Substitutions in a nanobody modelled against UPF0102 protein BWY60_00855

An acidic residue stands out at this site: a helical glutamate that offers a binder both a charged side chain and a backbone available for hydrogen bonding. It belongs to the target, UPF0102 protein BWY60_00855 from the Terrabacteria group, whose sequence here may represent a single domain. The binder is a nanobody of 126 residues. Every structure and every verdict on binding comes from computation, not measurement.

Target sequence: MKTSAKLLGTIGEQKSCDYLTEDGYEILEKNYRCKFGEIDIIAKKGGLIIFIEVKTRSKNNFCEPEESVNDFKIRHIRNCANYYIQQKELGDYEFNFDVISIIVKDKTMSLKHFRNCNI

Starting nanobody: QVQLVESGGGLVQPGGSLRLSCAASGSTFSNTSRGWYRQAPGKQRELVAHIDPRGETSYADSVKGRFTISRDNAKNTVYLQMNSLKPEDTAVYYCNERPVDYDGDIWTVPLGSNSWGQGTQVTVSS

This is the structural model for those sequences.
Amino acid sequence: MKTSAKLLGTIGEQKSCDYLTEDGYEILEKNYRCKFGEIDIIAKKGGLIIFIEVKTRSKNNFCEPEESVNDFKIRHIRNCANYYIQQKELGDYEFNFDVISIIVKDKTMSLKHFRNCNI
Amino acid sequence: QVQLVESGGGLVQPGGSLRLSCAASGSTFSNTSRGWYRQAPGKQRELVAHIDPRGETSYADSVKGRFTISRDNAKNTVYLQMNSLKPEDTAVYYCNERPVDYDGDIWTVPLGSNSWGQGTQVTVSS
């Protein structure tokens, strides 16, 4: 049975949350939406809040780590993150933007966590 | 294969202390994340404390300020110092190891690669 792109994305987001929780992160939000856009996962570890974009790929031969989120999406994510920080009054925390890439290969899954990405 | 052996559990009075150890042997990985988890009867397993391959730690809110995770890489051992124990800390405590292949800020984790110990009972009762 072939997994649809939507189902694969949902599985990838759940696997990302499981990984983050197992690695000591507290999940604050899943699929956060605001007037500026959306953020796939917002998580906390200690005094650090992380805004996370999740990508799920089959056979990652063409998707290199340096190929990231495009400029328009980056601006929307940044604006959405700033809105979240303001609304939740989180100004005393440090913030990072991370990318998680879920790679499905021969019925196995691996996860690449790109920490502290420049946006 | 990695073998994880927990020790240091037992019966202790409220307010007391215990130190858990988790020794890893066999084919071990050079870079690992290690953690302590606990499961009380009728509850799901929960993360207690975590230490990553760079030495960064994190804790469940319920144990912050009372529990300390540390590791001794020369002995392939991770510890959990548990102070000010409460009856609600009663559980089986499991240690966990997950290999991490990392290059700077890029971390690669094979999903499903965790190794678990058999667990050690901690009972806090007067």
């Amino acid at each position: 049975m072939k997994t649809s792109a939507k189902l694969l994305g949902t599985i990838g987001e759940q696997k990302s949350c499981d990984y983050l929780t197992e690695d000591g992160y507290e999940i604050l939000e899943k699929n956060y939406r605001c007037k500026f856009g959306e953020i796939d996962i917002i998580a906390k570890k200690g005094g650090l809040i992380i805004f996370i974009e999740v990508k799920t790929r089959s056979k990652n031969n063409f998707c290199e780590p340096e190929e990231s989120v495009n400029d328009f999406k980056i601006r929307h994510i940044r604006n959405c993150a700033n809105y979240y920080i303001q609304q939740k009054e989180l100004g005393d925390y440090e913030f990072n933007f991370d990318v998680i890439s879920i790679i499905v290969k021969d019925k196995t899954m691996s996860l690449k966590h790109f920490r502290n990405c420049n946006i | 294969q990695v073998q994880l052996v927990e020790s240091g559990g037992g019966l202790v009075q409220p307010g007391g202390s215990l130190r858990l150890s988790c020794a890893a042997s066999g084919s071990t990985f050079s870079n690992t994340s290690r953690g302590w988890y606990r499961q009380a009867p009728g509850k799901q397993r929960e993360l207690v404390a975590h230490i990553d391959p760079r030495g960064e730690t994190s804790y469940a809110d319920s144990v912050k300020g009372r529990f300390t995770i540390s590791r001794d890489n020369a002995k392939n051992t991770v510890y959990l110092q548990m102070n000010s124990l409460k009856p609600e800390d009663t559980a089986v405590y499991y240690c966990n190891e997950r290999p991490v292949d990392y290059d700077g800020d890029i971390w690669t984790v094979p999903l499903g690669s965790n190794s678990w110990g058999q667990g050690t009972q901690v009972t806090v009762s007067s």

Residues are numbered sequentially along each chain, without an antibody numbering scheme. The glutamate is target E22. In the starting model it forms a salt bridge with binder R98, while binder Y37, H50 and S58 hydrogen-bond to the backbone of target E22, D23 and G24, respectively. CDR3 runs along a target strand, where binder D105, W107, V109 and L111 pair backbone to backbone with target R115, H113, L111 and M109, in that order. Each mutant is made from the best design so far and compared with it.

1. The first substitution is W107->Y in CDR3. The tryptophan pairs with the backbone of target H113 and rests against target R115. The mutant is predicted to bind worse and is dropped. Its pose shifts: Y107 now meets target Y19, hydrogen-bonds to E22 and pairs with target L111. Binder Y37 and H50 lose their bonds to the backbone of target E22 and D23, which suggests that the new arrangement costs more than it supplies.

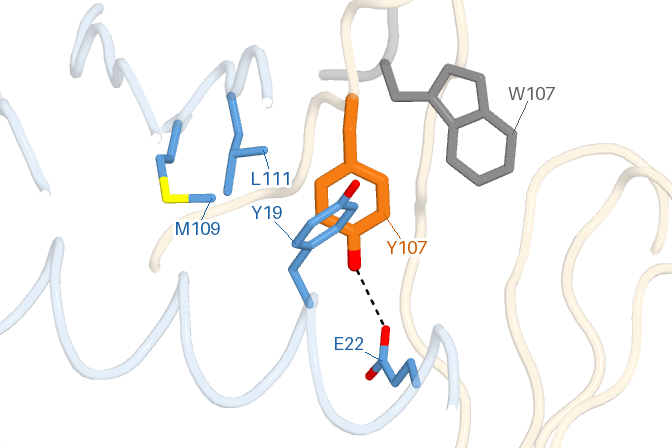
W107->Y with target Y19, E22, M109 and L111, the old binder laid onto the new pose; in the close-ups, the old side chain is gray, the new one orange and target residues blue. In every panel, a dashed line is a polar contact in that particular model; the text counts only contacts that most of the models share.

2. R54->Y replaces a CDR2 arginine that has no consistent contact with the target. Predicted binding is weaker, and the arginine stays. The tyrosine makes no lasting contact either, so the contacts do not explain the loss.

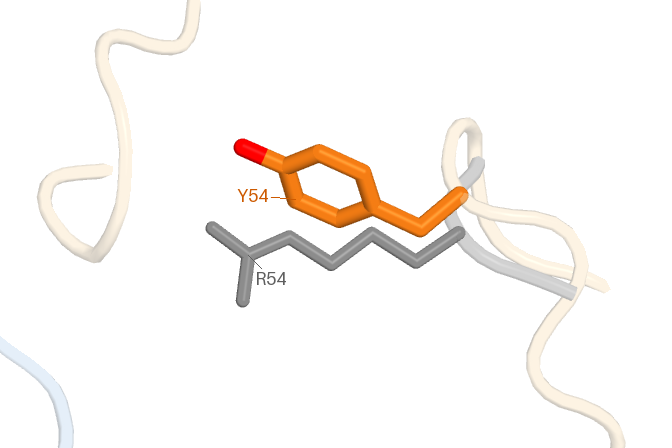
R54->Y, with no target residue near enough to be drawn.

3. S58->G removes the side chain of a CDR2 serine that hydrogen-bonds to the backbone of target G24 and lies against target K45. This is predicted to be very damaging and is rejected. The model cannot place the mutant on the target with confidence, so no new contacts can be described. Losing the small polar side chain, perhaps together with added backbone flexibility, may unsettle this part of the interface.

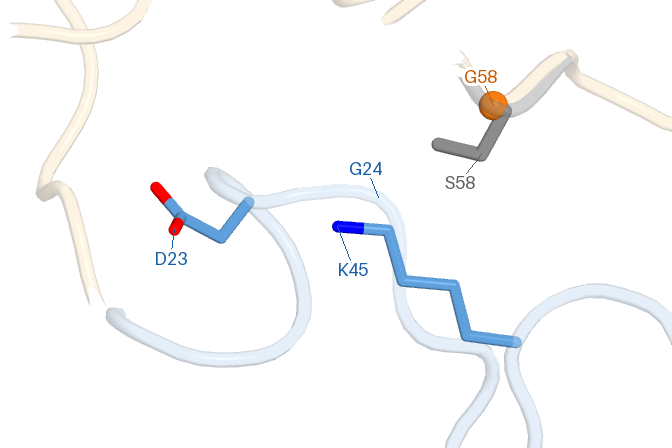
S58->G near target D23, G24 and K45, with the mutant laid onto the earlier design's pose.

4. L111->Y alters a CDR3 leucine that nestles among target K15, M109, S110 and L111 and pairs with the backbone of M109. The substitution is predicted to be harmful and is not kept. Tyrosine still touches target K15 and M109 and adds a hydrogen bond to K15, while binder S33 gains one to target D23. However, the backbone pairing and the contacts with target S110 and L111 disappear. The ring probably fits this spot less well than leucine.

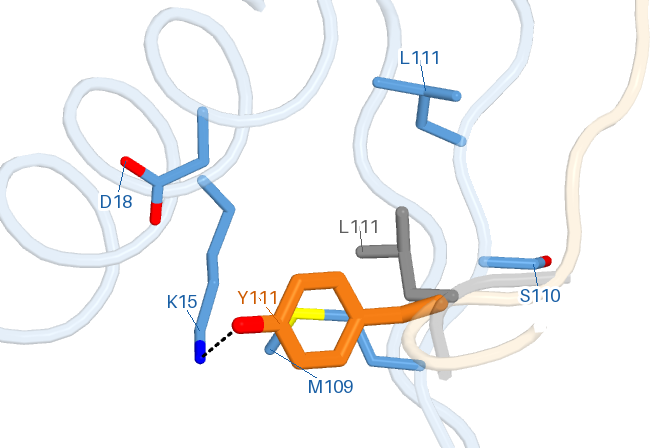
L111->Y beside target K15, D18, M109, S110 and L111.

5. L111->M puts an unbranched hydrophobic side chain in place of the same leucine, between target K15 and the strand. The mutant is predicted to bind worse, so leucine remains. Methionine keeps all the same partners, including the backbone bond to target M109, leaving no clear explanation in the contacts. Its greater flexibility may make it more costly to hold in place.

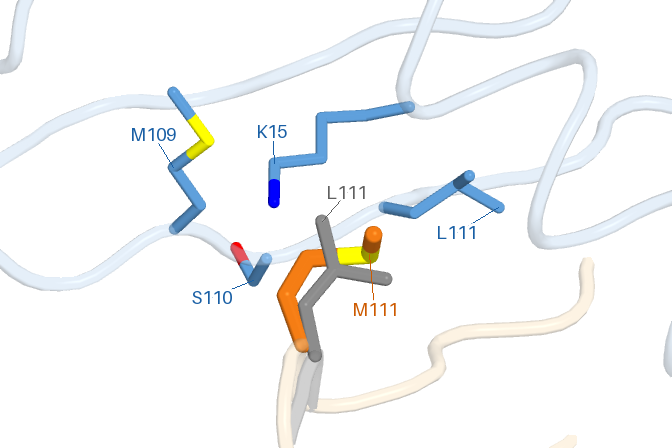
L111->M among target K15, M109, S110 and L111.

6. N114->I changes a CDR3 asparagine that only grazes target E22. Predicted binding is stronger, and this mutant becomes the best design so far. Isoleucine settles against E22, binder S33 gains a hydrogen bond to target D23, and binder Y37 adds bonds to the backbone of target T21 and G24. Although glutamate has a charged tip, its methylene groups can support a nonpolar neighbor. Such a contact may help seat the binder against the end of the helix.

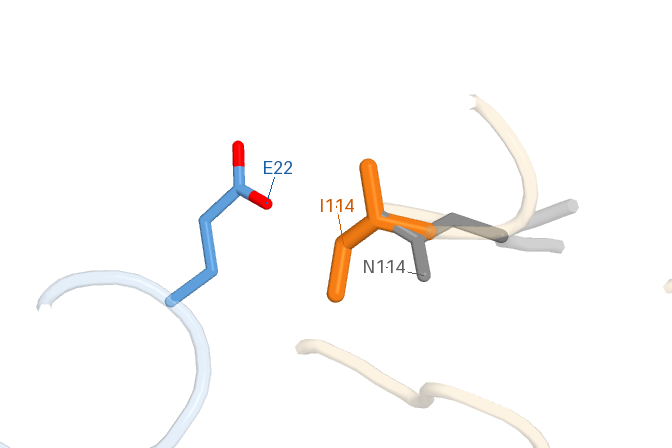
N114->I next to target E22.

7. R54->I removes an arginine that, in the design carrying I114, lies near the similarly charged target R115. The change is predicted to be tolerated, with no clear gain, and is not adopted. Isoleucine only brushes R115, while binder E56 forms a salt bridge with it. The more favorable arrangement of charges apparently makes little net difference.

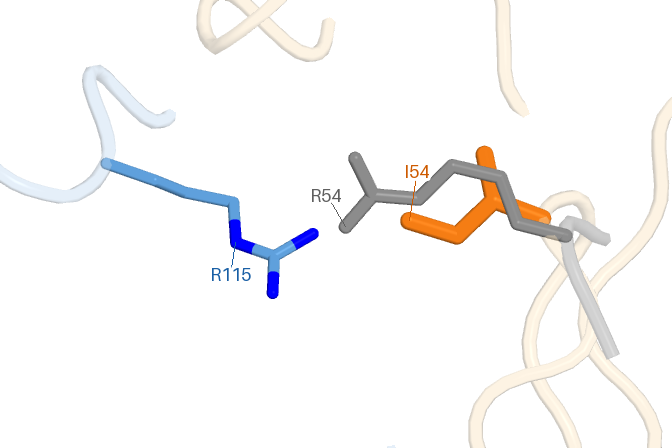
R54->I near target R115.

8. I106->D introduces a charge at a CDR3 position where isoleucine leans on target F114. The mutant is predicted to bind worse and is discarded. Aspartate still touches F114, but a carboxylate is a poor partner for a phenyl ring. It likely gives up some hydration without receiving a salt bridge in return.

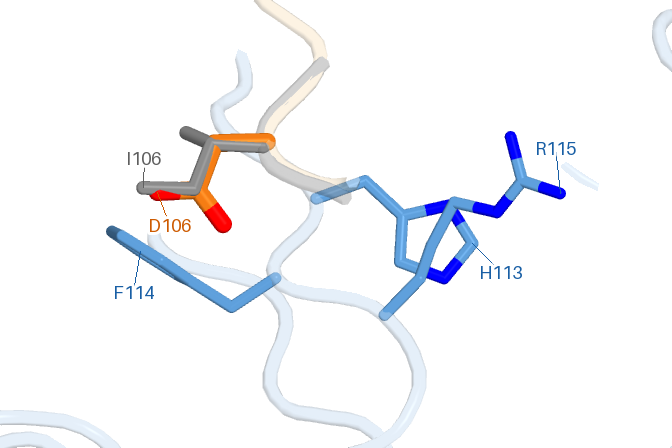
I106->D alongside target H113, F114 and R115.

9. S58->Q lengthens the CDR2 serine, whose one steady contact in the best design so far is with target K45. Predicted binding is weaker, and serine is retained. Glutamine keeps the K45 contact and adds a hydrogen bond to the backbone of target G46, so the contacts alone do not account for the result. Taken with the glycine mutant, it suggests that this position suits a side chain of about serine's size.

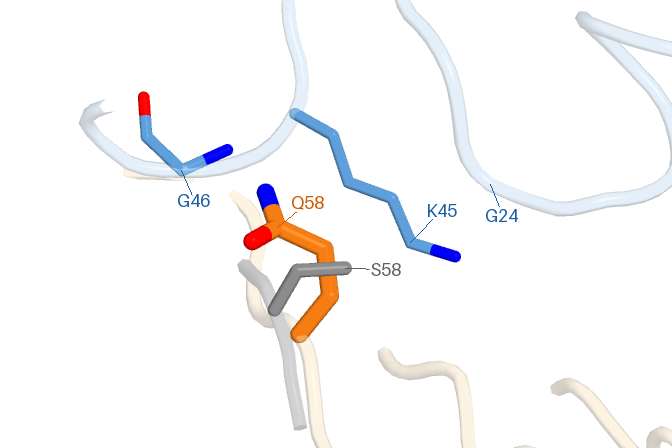
S58->Q with target G24, K45 and G46.

10. P110->I replaces a CDR3 proline that makes only glancing contact with target M109. The substitution is predicted to be advantageous and joins I114 in the best design so far. Isoleucine lies against target S110, and binder R54 is no longer close to target R115. Its neighbors, binder V109 and L111, pair with the target strand, so a beta-branched residue that favors extended backbone plausibly serves better here than proline.

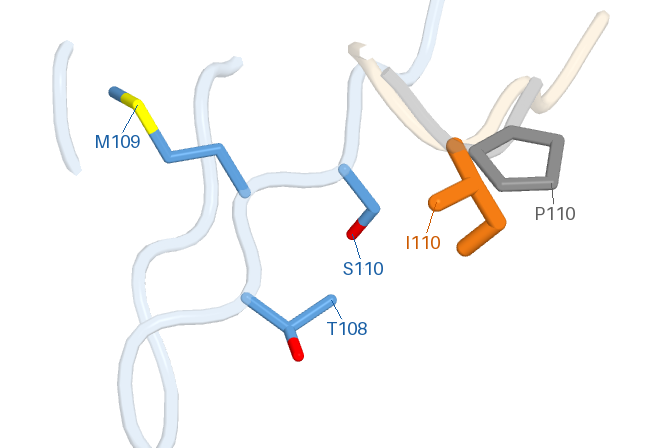
P110->I against target T108, M109 and S110.

11. I106->L exchanges the isoleucine touching target F114 for its isomer. This is predicted to be harmless but no improvement, and isoleucine stays. Leucine maintains the F114 contact and also reaches target K112. Compared with the aspartate result, this suggests that nonpolar character matters more here than the exact position of the branch.

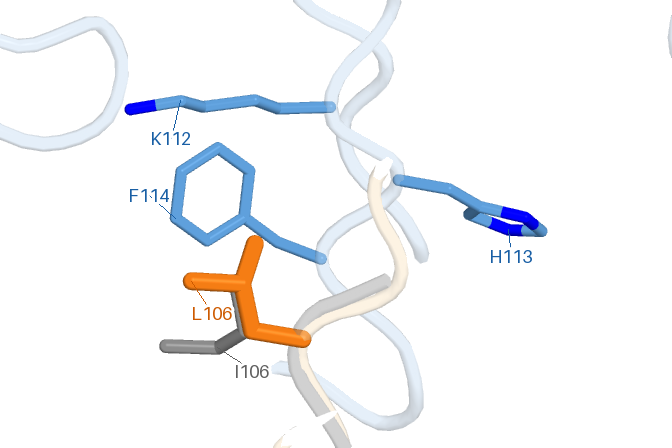
I106->L beside target K112, H113 and F114.

12. L111->W enlarges the binder leucine, which at this stage contacts target K15, M109 and L111 and pairs with the M109 backbone. The mutant is predicted to bind worse and is set aside. Tryptophan preserves the pairing and the K15 and M109 contacts, but trades target L111 for Y19. As with tyrosine, the aromatic ring seems unable to sit against the strand as leucine does.

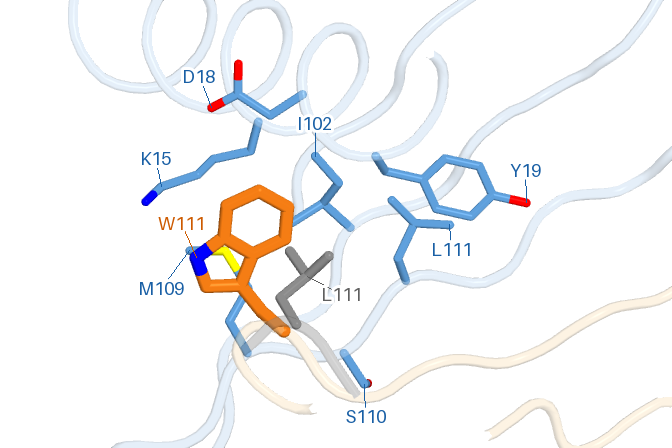
L111->W with target K15, D18, Y19, I102, M109, S110 and L111.

13. W107->Y is now made in the design carrying I110 and I114, where tryptophan still pairs with target H113 and rests on target R115. The mutant is predicted to bind better and becomes the best design so far. Tyrosine keeps both interactions and adds a hydrogen bond to R115. Binder D52 and E56 form salt bridges with that arginine, although binder R54 also comes near it again. The smaller, hydroxyl-bearing ring may let these polar groups gather around R115. The same substitution shifted the pose in the first mutant, so its effect depends on context. The two isoleucines may now steady the pose, but their separate roles in this reversal are untested.

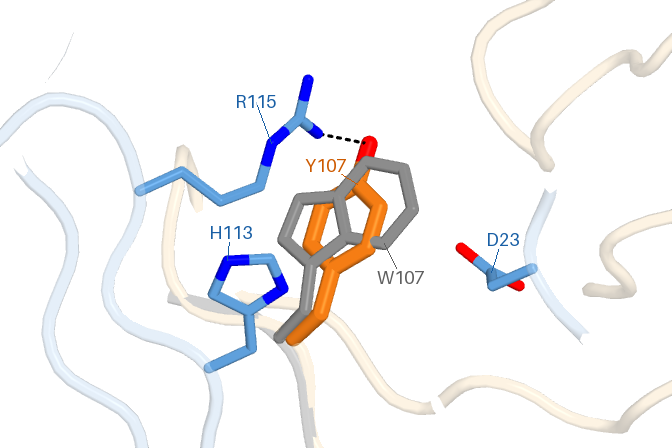
W107->Y near target D23, H113 and R115.

14. L111->T places a smaller, polar residue where leucine bridges target K15 and the strand residues M109 and L111. The change is predicted to be damaging and is not carried forward. Threonine retains the strand contacts and adds a side-chain hydrogen bond to the backbone of target M109, but it no longer reaches K15. The extra bond probably cannot make up for the lost nonpolar surface.

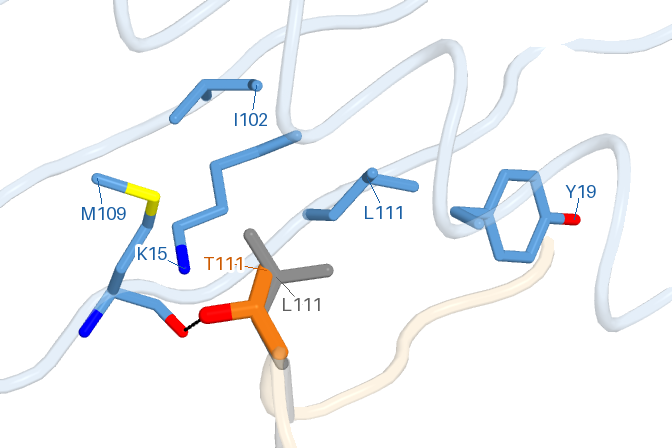
L111->T with target K15, Y19, I102, M109 and L111.

15. E56->D shortens a CDR2 glutamate that forms a salt bridge with target R115. Predicted binding is essentially unchanged, and glutamate is kept. Aspartate has no persistent contact with the target. The lost bridge thus appears to contribute little, perhaps because binder D52 and Y107 also engage R115.

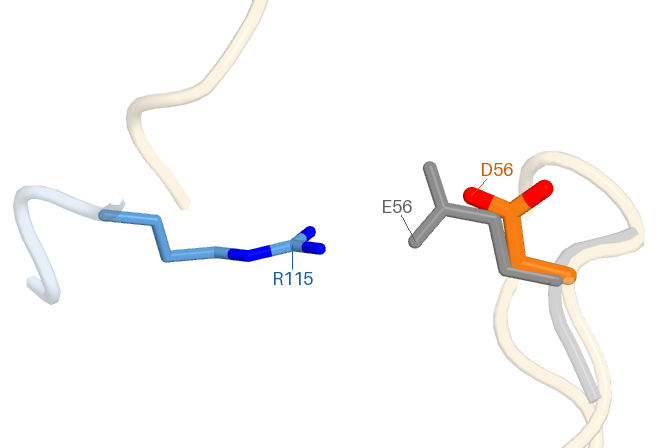
E56->D near target R115.

16. I106->P replaces the isoleucine on target F114, between the backbone-paired binder residues D105 and Y107. Predicted binding is much weaker, and the mutant is rejected. Proline touches target K112 and F114, while binder Y107 picks up contacts with target Y19 and D23, and binder D52 and E56 lose their salt bridges to R115. The proline ring likely constrains the backbone in a way that rearranges this stretch of CDR3.

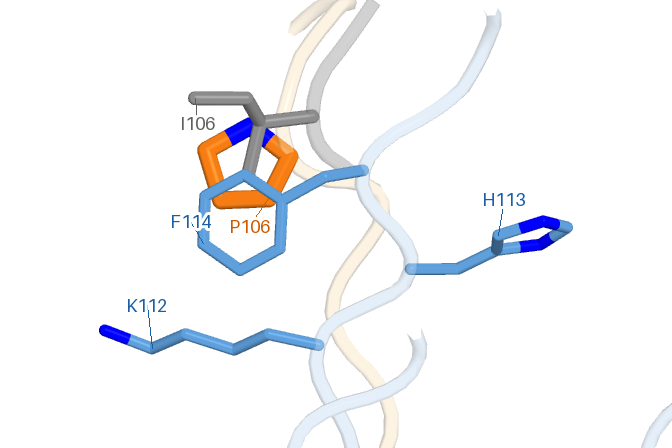
I106->P beside target K112, H113 and F114.

The best design overall is mutant 13, which carries W107->Y/P110->I/N114->I. It is predicted to bind much better than the starting nanobody, and its interface is modelled with confidence.

Final nanobody: QVQLVESGGGLVQPGGSLRLSCAASGSTFSNTSRGWYRQAPGKQRELVAHIDPRGETSYADSVKGRFTISRDNAKNTVYLQMNSLKPEDTAVYYCNERPVDYDGDIYTVILGSISWGQGTQVTVSS

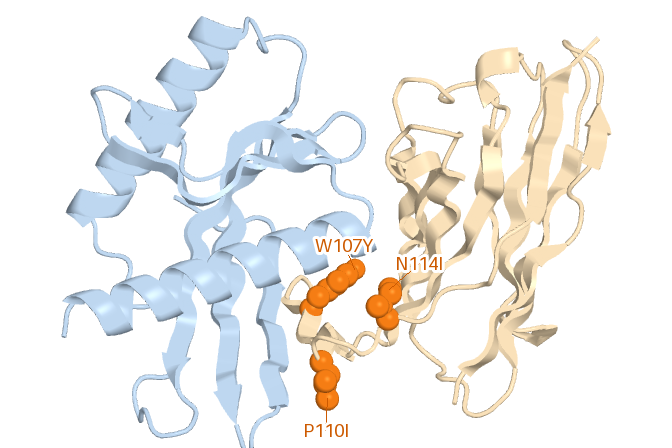
The whole final complex, with the target pale blue, the binder pale orange and the side chains that differ from the start shown as orange spheres.

The predictions favor a binder that runs an extended CDR3 along target M109 to R115, pairing through the backbone of binder residues 105, 107, 109 and 111. Along this stretch they favor isoleucine or leucine at 106 against target F114, and isoleucine at 110, which contacts target T108 in the final model. Position 111 prefers leucine between target K15 and the strand, over methionine, threonine and both aromatic residues tried. Tyrosine at 107 suits target R115, but only in the design that already has both new isoleucines.

Around target T21 to G24, the favored design offers hydrogen bonds from binder S33, Y37, H50 and N96, although these were not varied. It meets target E22 with both a positive charge, R98, and a nonpolar side chain, I114, and keeps the small S58 beside target K45.

The predictions argue against proline at binder 106 or 110, aspartate at 106, glycine or glutamine at 58, and tyrosine at 54. They give little reward for adjusting the charges at 54 and 56, and an added hydrogen bond does not by itself improve predicted binding. Above all, they favor well-fitted side chains that preserve both the strand pairing and the hold on the end of the helix.